Engineer: The binder covers a face of the target made of β-strands and neighboring loops, with leucines amid charged side chains. The target is an alpha-D-phosphohexomutase C-terminal domain-containing protein from Verrucomicrobiales.

Target sequence: MREFPQELVNLKVAAKPPLATLPGLQKLMKEADAAFGDAGRQLIRYSGTENKIRILVEHRDADTVDEWIGKFTEAVKEDIGVAV

Starting minibinder, our first parent: MVTVPVLRADYEEARRGIKEEGVAERLRLFEEYPPRNAGKDDYPFIDLDEEGQNIYFDVFMGFADDQAGHKNSPAYKAVQRGLSAYRRALKAQ

This is the structural model for those sequences.
């Protein structure tokens, strides 16, 4: 079975507000779902026990994976803030 | 309910990683959601309710986080395959 390109990112975050309340990130998640169709998937969840957000992007096109990982990372920084 | 056809070697690698890393909450995946057809297939099926899905994702993503300095390793590749198997199972819903 052919594996799609995949990127996995874990970011330490300043807070964990409900994902549904994050305007930039929610918009991008909906855009990704619409744009990816059957060609890709995103999964974004907080860690249950750590102040981290976990981002998976998988798409048949590796450039698309890189692009959306970048978009999601920036939205997290803008909506929540990344802990240093 | 989501049924994930995870490769046996990837399942075992994820479990081995937990023991070395020491995160007890992640062991719940292997204790509460054992594969049901493990005896005959390279791809045992793991049946996940909503809580089990969260635990599965946390196990594999946490393992990826622990292995971030070793992205070319067989262990990291096993993590990627386990997450791809979960992603495929979600799409089949």
């Amino acid at each position: 079975m052919r594996e799609f390109p995949q990127e996995l990112v874990n970011l330490k975050v300043a807070a964990k507000p409900p994902l549904a309340t994050l305007p930039g990130l929610q918009k991008l998640m909906k855009e990704a779902d619409a744009a990816f169709g059957d060609a890709g998937r995103q999964l974004i969840r907080y860690s249950g026990t750590e102040n981290k957000i976990r981002i998976l992007v998988e798409h048949r096109d590796a450039d698309t994976v890189d692009e959306w990982i970048g978009k999601f990372t920036e939205a997290v920084k803008e909506d929540i803030g990344v802990a240093v | 309910m989501v049924t994930v056809p995870v490769l046996r070697a990837d399942y075992e690698e994820a479990r081995r990683g937990i023991k070395e890393e020491g995160v007890a909450e992640r062991l719940r995946l292997f204790e509460e959601y054992p594969p049901r057809n493990a005896g005959k297939d390279d791809y045992p099926f793991i049946d996940l309710d909503e809580e089990g899905q969260n635990i599965y994702f946390d196990v594999f993503m946490g393992f990826a986080d622990d292995q971030a300095g070793h992205k070319n390793s067989p262990a990291y590749k096993a993590v990627q395959r386990g997450l791809s198997a979960y992603r495929r199972a979600l799409k089949a819903q």

Analyst: Helices 3 and 4 of the binder lie against that face. All structures and binding effects here are computed, and none has been tested experimentally.

Engineer: The binder's Phe57 packs against target Leu43, Arg45 and Leu56, and its Asp58 forms a salt bridge with target Arg54. Does binding get worse or better with Phe57→Leu and Asp58→Glu?

Analyst: Much worse, most likely. No reliable complex emerges. Leucine may underfill the ring's space, or glutamate may overreach, but their effects can't be separated.

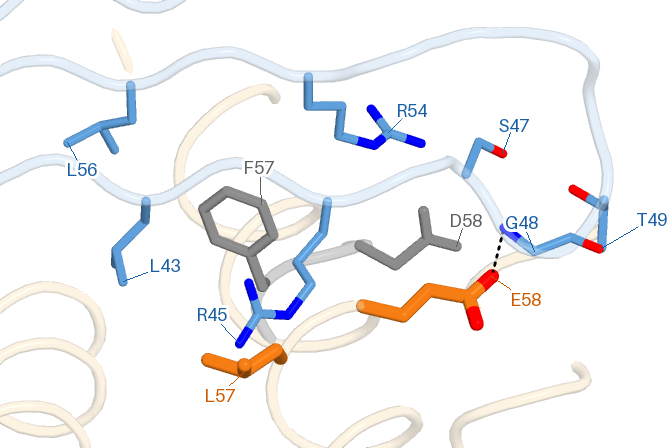
Phe57→Leu and Asp58→Glu near target Leu43, Arg45, Arg54 and Leu56, with old side chains gray, new ones orange and target residues blue. Only one of the repeated predictions is pictured each time, with dashes for its possible hydrogen bonds; the text follows the consensus of the predictions, so the two can differ.

Engineer: Lys91 rests on target Asp38 and hydrogen-bonds to its backbone. How would you describe the impact of Lys91→Tyr?

Analyst: Negligible, most likely, so the parent stays. Tyrosine packs and hydrogen-bonds with target Arg41 instead, apparently an even trade.

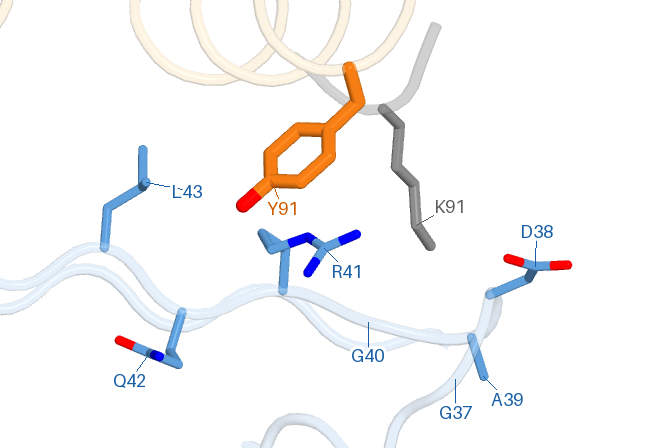
Lys91→Tyr near target Asp38 and Arg41.

Engineer: Glu25 grazes target Thr49, Arg88 grazes target Met1 and Glu3, and Lys91 holds Asp38. Does a design with Glu25→Tyr, Arg88→Val and Lys91→Leu gain or lose affinity?

Analyst: It is predicted to lose affinity. Tyr25 packs on target Gly48 and Thr49, and Leu91 on Arg41, but Val88 has no steady partner and binder Leu83 leaves target Leu56. The added packing may not repay what is lost.

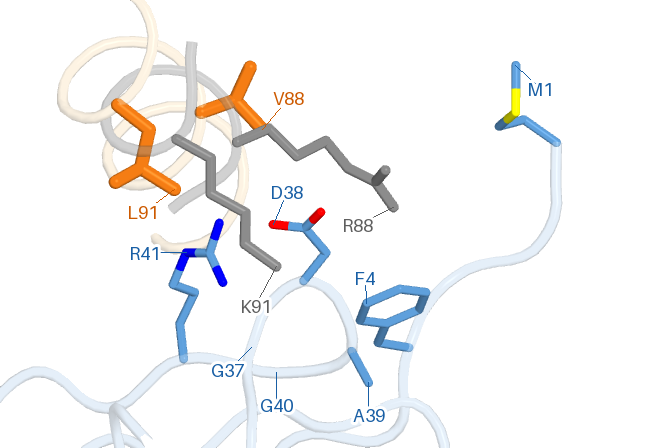
Arg88→Val and Lys91→Leu near target Met1, Asp38 and Arg41.

Engineer: Back to Phe57, on target Leu43, Arg45 and Leu56. Would the binder bind better or worse after Phe57→Arg?

Analyst: Far worse, the prediction says, with no dependable placement. A positive charge probably suits neither the leucines nor the nearby arginines.

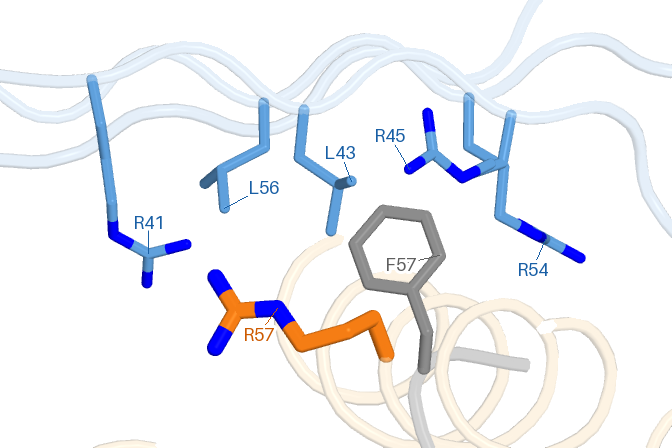
Phe57→Arg near target Leu43, Arg45, Arg54 and Leu56.

Engineer: Asp58 pairs with target Arg54, Arg81 brushes target Glu3, and Arg87 packs on target Arg41 and pairs with Glu58. Do Asp58→Glu, Arg81→Lys and Arg87→Tyr leave binding intact?

Analyst: No, predicted binding is severely impaired, and the docking is uncertain. Asp58→Glu recurs from an earlier loss, making it a suspect, though never alone.

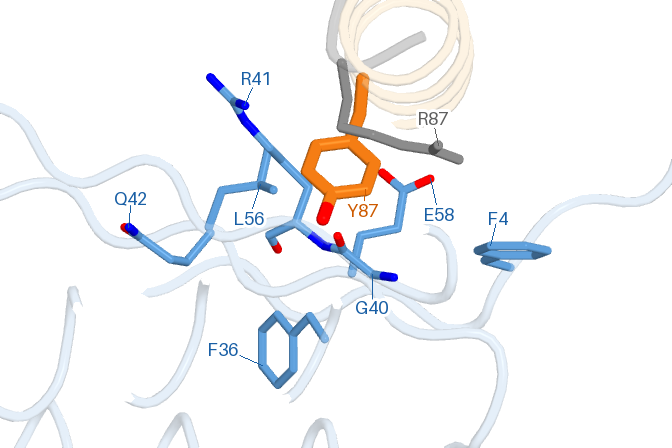
Arg87→Tyr laid onto the parent's pose, near target Arg41, Leu56 and Glu58.

Engineer: The binder's Asn54, in helix 3, has no steady target contact. Does binding get worse or better with Asn54→Gln?

Analyst: Much worse, most likely. The model can't settle on a complex, and the contacts don't explain why.

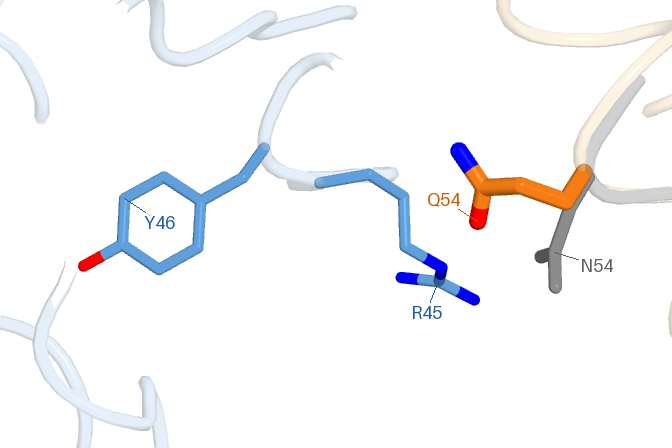
Asn54→Gln laid onto the parent's pose, near target Arg45 and Tyr46.

Engineer: Ser84 hydrogen-bonds to target Gln6 and Glu58, while Lys91 holds target Asp38. What is the impact of Ser84→Arg with Lys91→Arg?

Analyst: Positive, most likely, and this becomes the parent. Arg84 packs on target Glu3 and Gln6, forms a salt bridge with Glu3 and hydrogen-bonds to the Phe4 backbone. Binder Asp58 gains a bond to target Gly48's backbone. Arg91 sits near the like-charged target Arg41, so Arg84 is the more plausible contributor, though it isn't isolated.

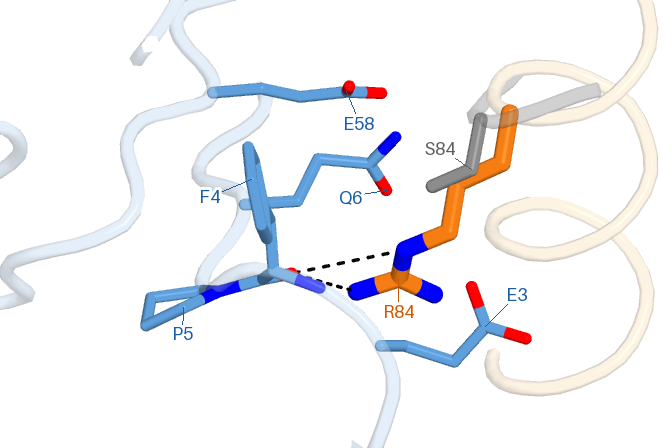
Ser84→Arg near target Glu3, Phe4 and Gln6.

Engineer: Met61 packs on target Leu8, Arg54 and Ile55, with a backbone hydrogen bond to Asn10. Arg84 pairs with target Glu3. Does Met61→Ile with Arg84→Ala gain or lose affinity?

Analyst: It is expected to lose a great deal, with no credible bound arrangement. Branched isoleucine may lack methionine's flexible reach, and alanine can't make arginine's polar contacts. Either could matter.

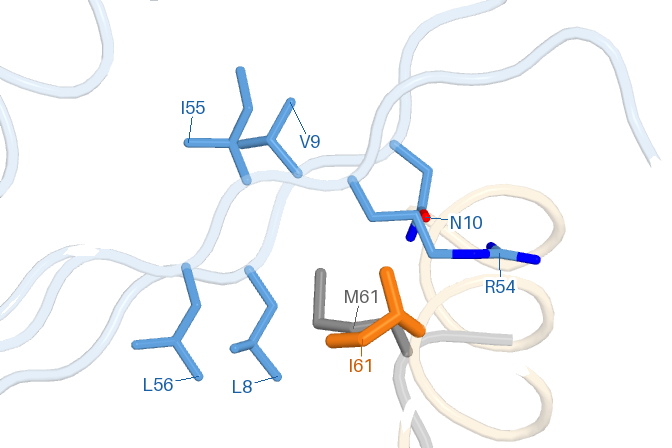
Met61→Ile laid onto the parent's pose, near target Leu8, Arg54 and Ile55.

Engineer: Asp65 touches target Asn10 and pairs with Lys52, close to the like-charged Glu50. Arg84 still holds target Glu3. Would the binder bind better or worse after Asp65→Glu and Arg84→Ser?

Analyst: Far worse, apparently, as no trustworthy complex is predicted. Serine gives up the Glu3 salt bridge, but the starting design has serine there too, so that is an incomplete explanation.

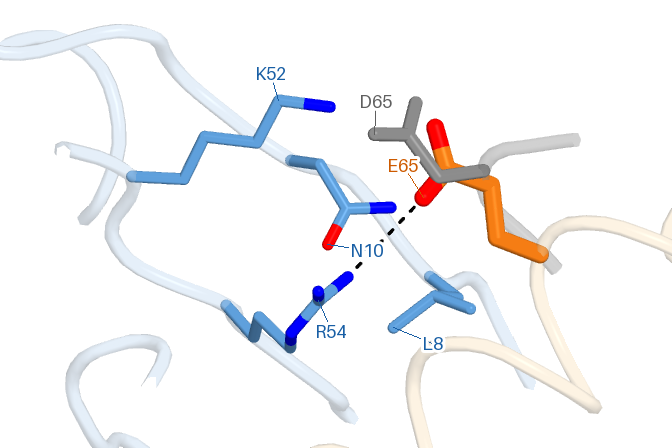
Asp65→Glu near target Asn10, Lys52 and Arg54.

Engineer: Gly62 just reaches target Arg54, and Lys71, in a binder loop, forms a salt bridge with target Glu7. Do Gly62→Glu and Lys71→Tyr leave binding intact?

Analyst: No, modeled binding suffers badly and the placement is unreliable. Glutamate may crowd the space glycine leaves, while tyrosine removes a charge pair.

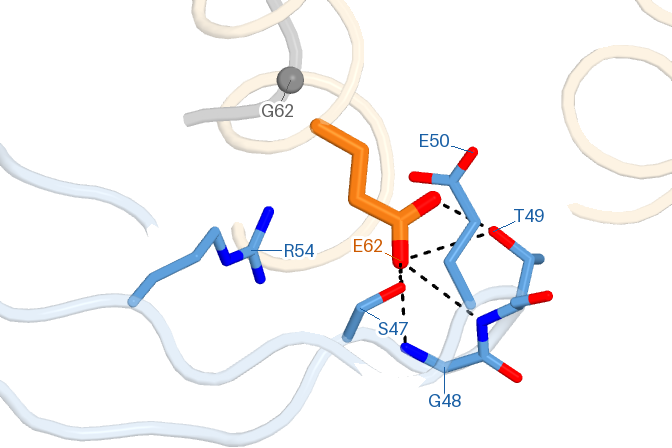
Gly62→Glu near target Thr49, Glu50 and Arg54.

Engineer: Asp58 contacts target Ser47, Gly48 and Arg54, Asp65 pairs with target Lys52, and Arg88 skims target Glu3. Does binding get worse or better with Asp58→Gln, Asp65→Asn and Arg88→Ala?

Analyst: Much worse, most likely, with no convincing complex. Neutral amides can't keep the aspartates' salt bridges, a plausible cause, though the mutations arrive together.

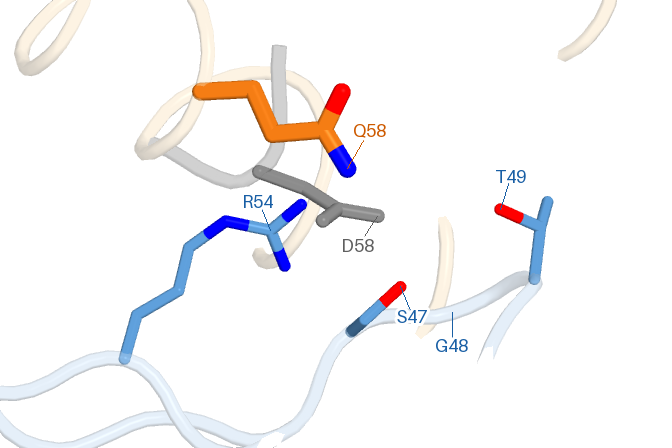
Asp58→Gln near target Ser47, Gly48 and Arg54.

Engineer: Arg84 pairs with target Glu3 and Arg87 with target Glu58, while Arg87 and Arg91 both sit near target Arg41. How would you describe the impact of Arg84→Ser, Arg87→Leu and Arg91→Tyr?

Analyst: Positive, most likely, giving a new parent. Ser84 hydrogen-bonds to target Glu58. Leu87 packs on target Arg41, Leu43, Leu56 and Glu58. Tyr91 lies on Arg41 and hydrogen-bonds to target Asp33 and the Gln42 backbone. Less repulsion and more nonpolar packing probably outweigh the lost salt bridges. Tyr91 alone made little difference earlier, so its value may depend on its neighbors.

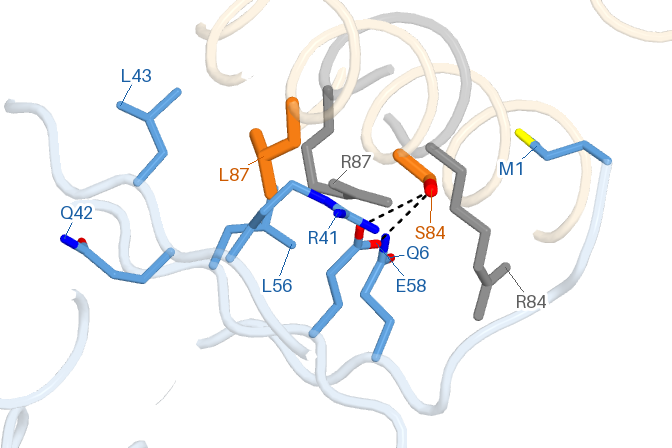
Arg84→Ser and Arg87→Leu near target Arg41, Leu43, Leu56 and Glu58.

Engineer: Gly82, in helix 4, has no lasting target contact. Does Gly82→Leu gain or lose affinity?

Analyst: It gains predicted affinity and is carried forward. Leu82 has no steady target contact either, but binder Gln80 and Leu83 now pack on target Leu8, and Met61 regains a backbone bond to Asn10 that the previous parent lacks. Binder Asp58 slips off target Ser47, and Ala64 off Leu8. Leucine favors helices more than glycine does, so it may steady helix 4.

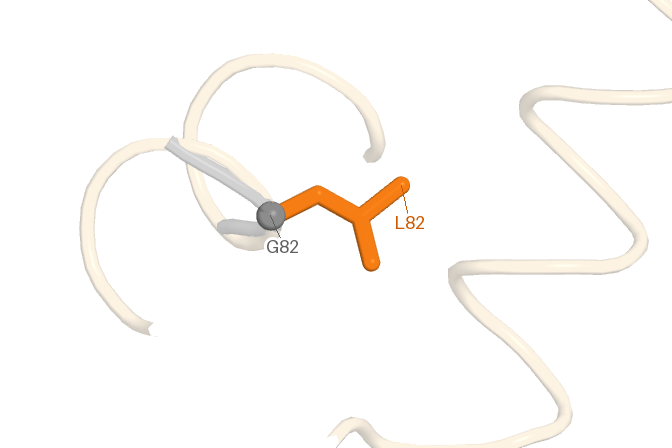
Gly82→Leu, with no target residue close enough to draw.

Engineer: Loop residue Asp42 has no steady target partner, Asp65 pairs with target Lys52, and Gln80 hydrogen-bonds to target Gln6 and packs on it and Leu8. Would the binder bind better or worse after Asp42→Leu, Asp65→Glu and Gln80→Leu?

Analyst: Far worse, by prediction. Leu42 finds no partner, and Glu65 pairs with target Lys52 and Arg54. Leu80 keeps only its backbone bond to Gln6, and binder Leu83 loses target Leu8. Losing glutamine's contacts may be the cost, though Leu42 could disturb the binder itself.

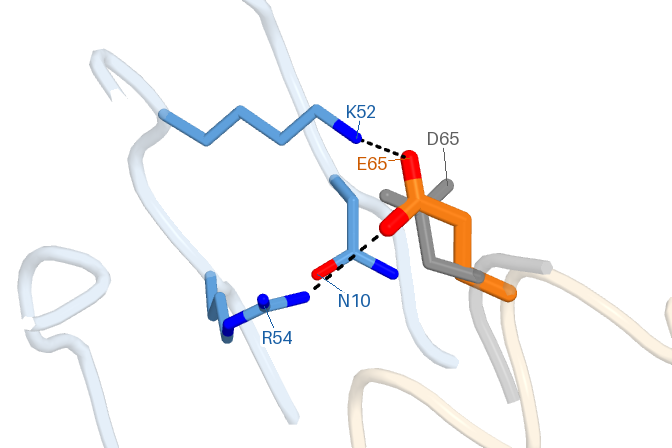
Asp65→Glu near target Asn10, Lys52 and Arg54.

Engineer: With Asp65 again on target Asn10 and Lys52, does Asp65→Glu alone leave binding intact?

Analyst: Yes, essentially untouched in the prediction, and the parent stays. The extra salt bridge to target Arg54 may be offset by contacts lost at binder Met61 and Gln80. This points to Asp42→Leu or Gln80→Leu behind the preceding loss.

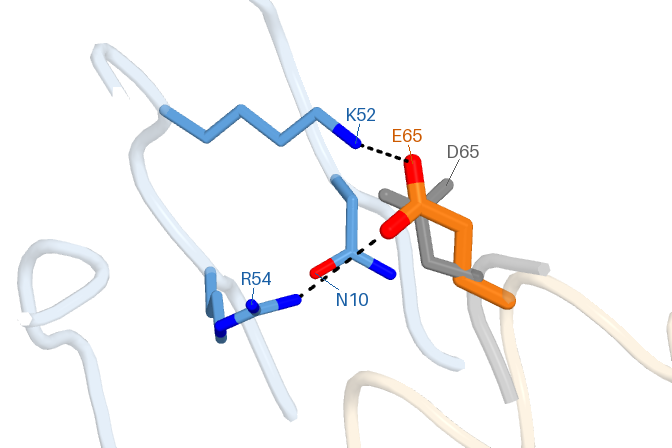
Asp65→Glu alone, near target Asn10, Lys52 and Arg54.

Engineer: Glu21 has no steady target contact, and binder Asn54 now hydrogen-bonds to target Arg45. Does binding get worse or better with Glu21→Gln and Asn54→Gln?

Analyst: Most likely neither, so the parent stays. Gln21 finds no partner, and Gln54 bonds to target Tyr46's backbone instead. Its earlier large penalty seems to depend on the surrounding sequence.

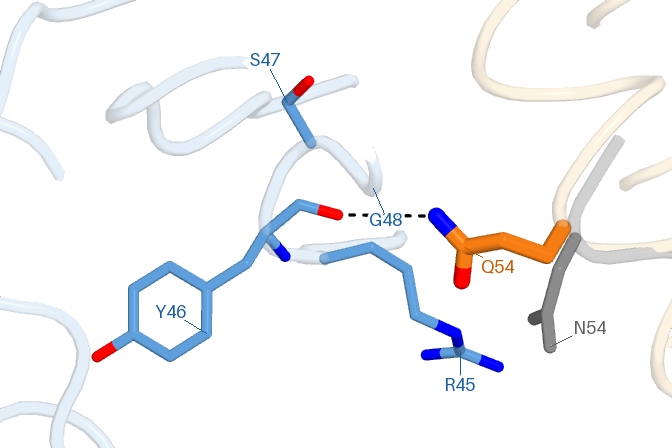
Asn54→Gln near target Arg45 and Tyr46.

Engineer: Which design comes out best overall?

Analyst: The one carrying Gly82→Leu, Arg87→Leu and Lys91→Tyr, with position 84 back to serine. It is predicted to bind far better than the start, with a confidently modeled interface.

Its sequence: MVTVPVLRADYEEARRGIKEEGVAERLRLFEEYPPRNAGKDDYPFIDLDEEGQNIYFDVFMGFADDQAGHKNSPAYKAVQRLLSAYLRALYAQ

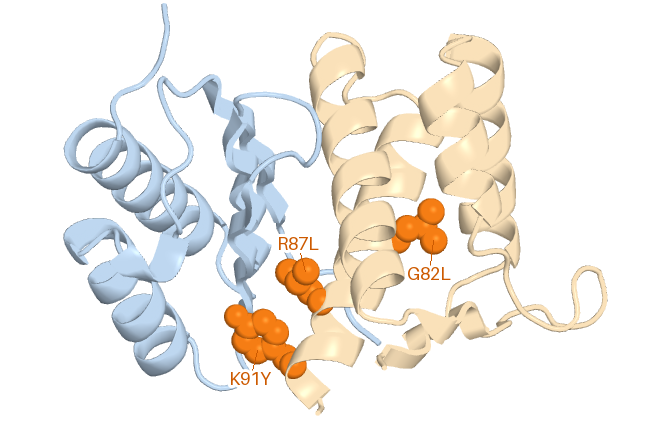
The final complex, target pale blue and binder pale orange, with side chains that differ from the start as orange spheres.

Engineer: What does this target want from a binder?

Analyst: The predictions favor a nonpolar center over target Leu8, Leu43 and Leu56, supplied by the binder's aromatic Phe57, flexible Met61, Leu83, Tyr86, Leu87 and Leu90. Around it, they favor binder acids facing target bases: Asp58 for Arg54, and aspartate or glutamate at 65 for Lys52. Hydrogen bonds line the edge, from binder Gln80 to target Gln6, Ser84 to Glu58, and Tyr91 to Asp33 and Gln42. Behind the interface, leucine is favored over glycine at binder position 82.

They argue against arginine at binder position 57 and, less firmly, against crowding target Arg41 with positive charge. Every design altering binder Asp58, Met61, Gly62, Lys71 or Gln80 is predicted to bind far worse, but each has other mutations too, so those positions call for caution without being shown to be essential.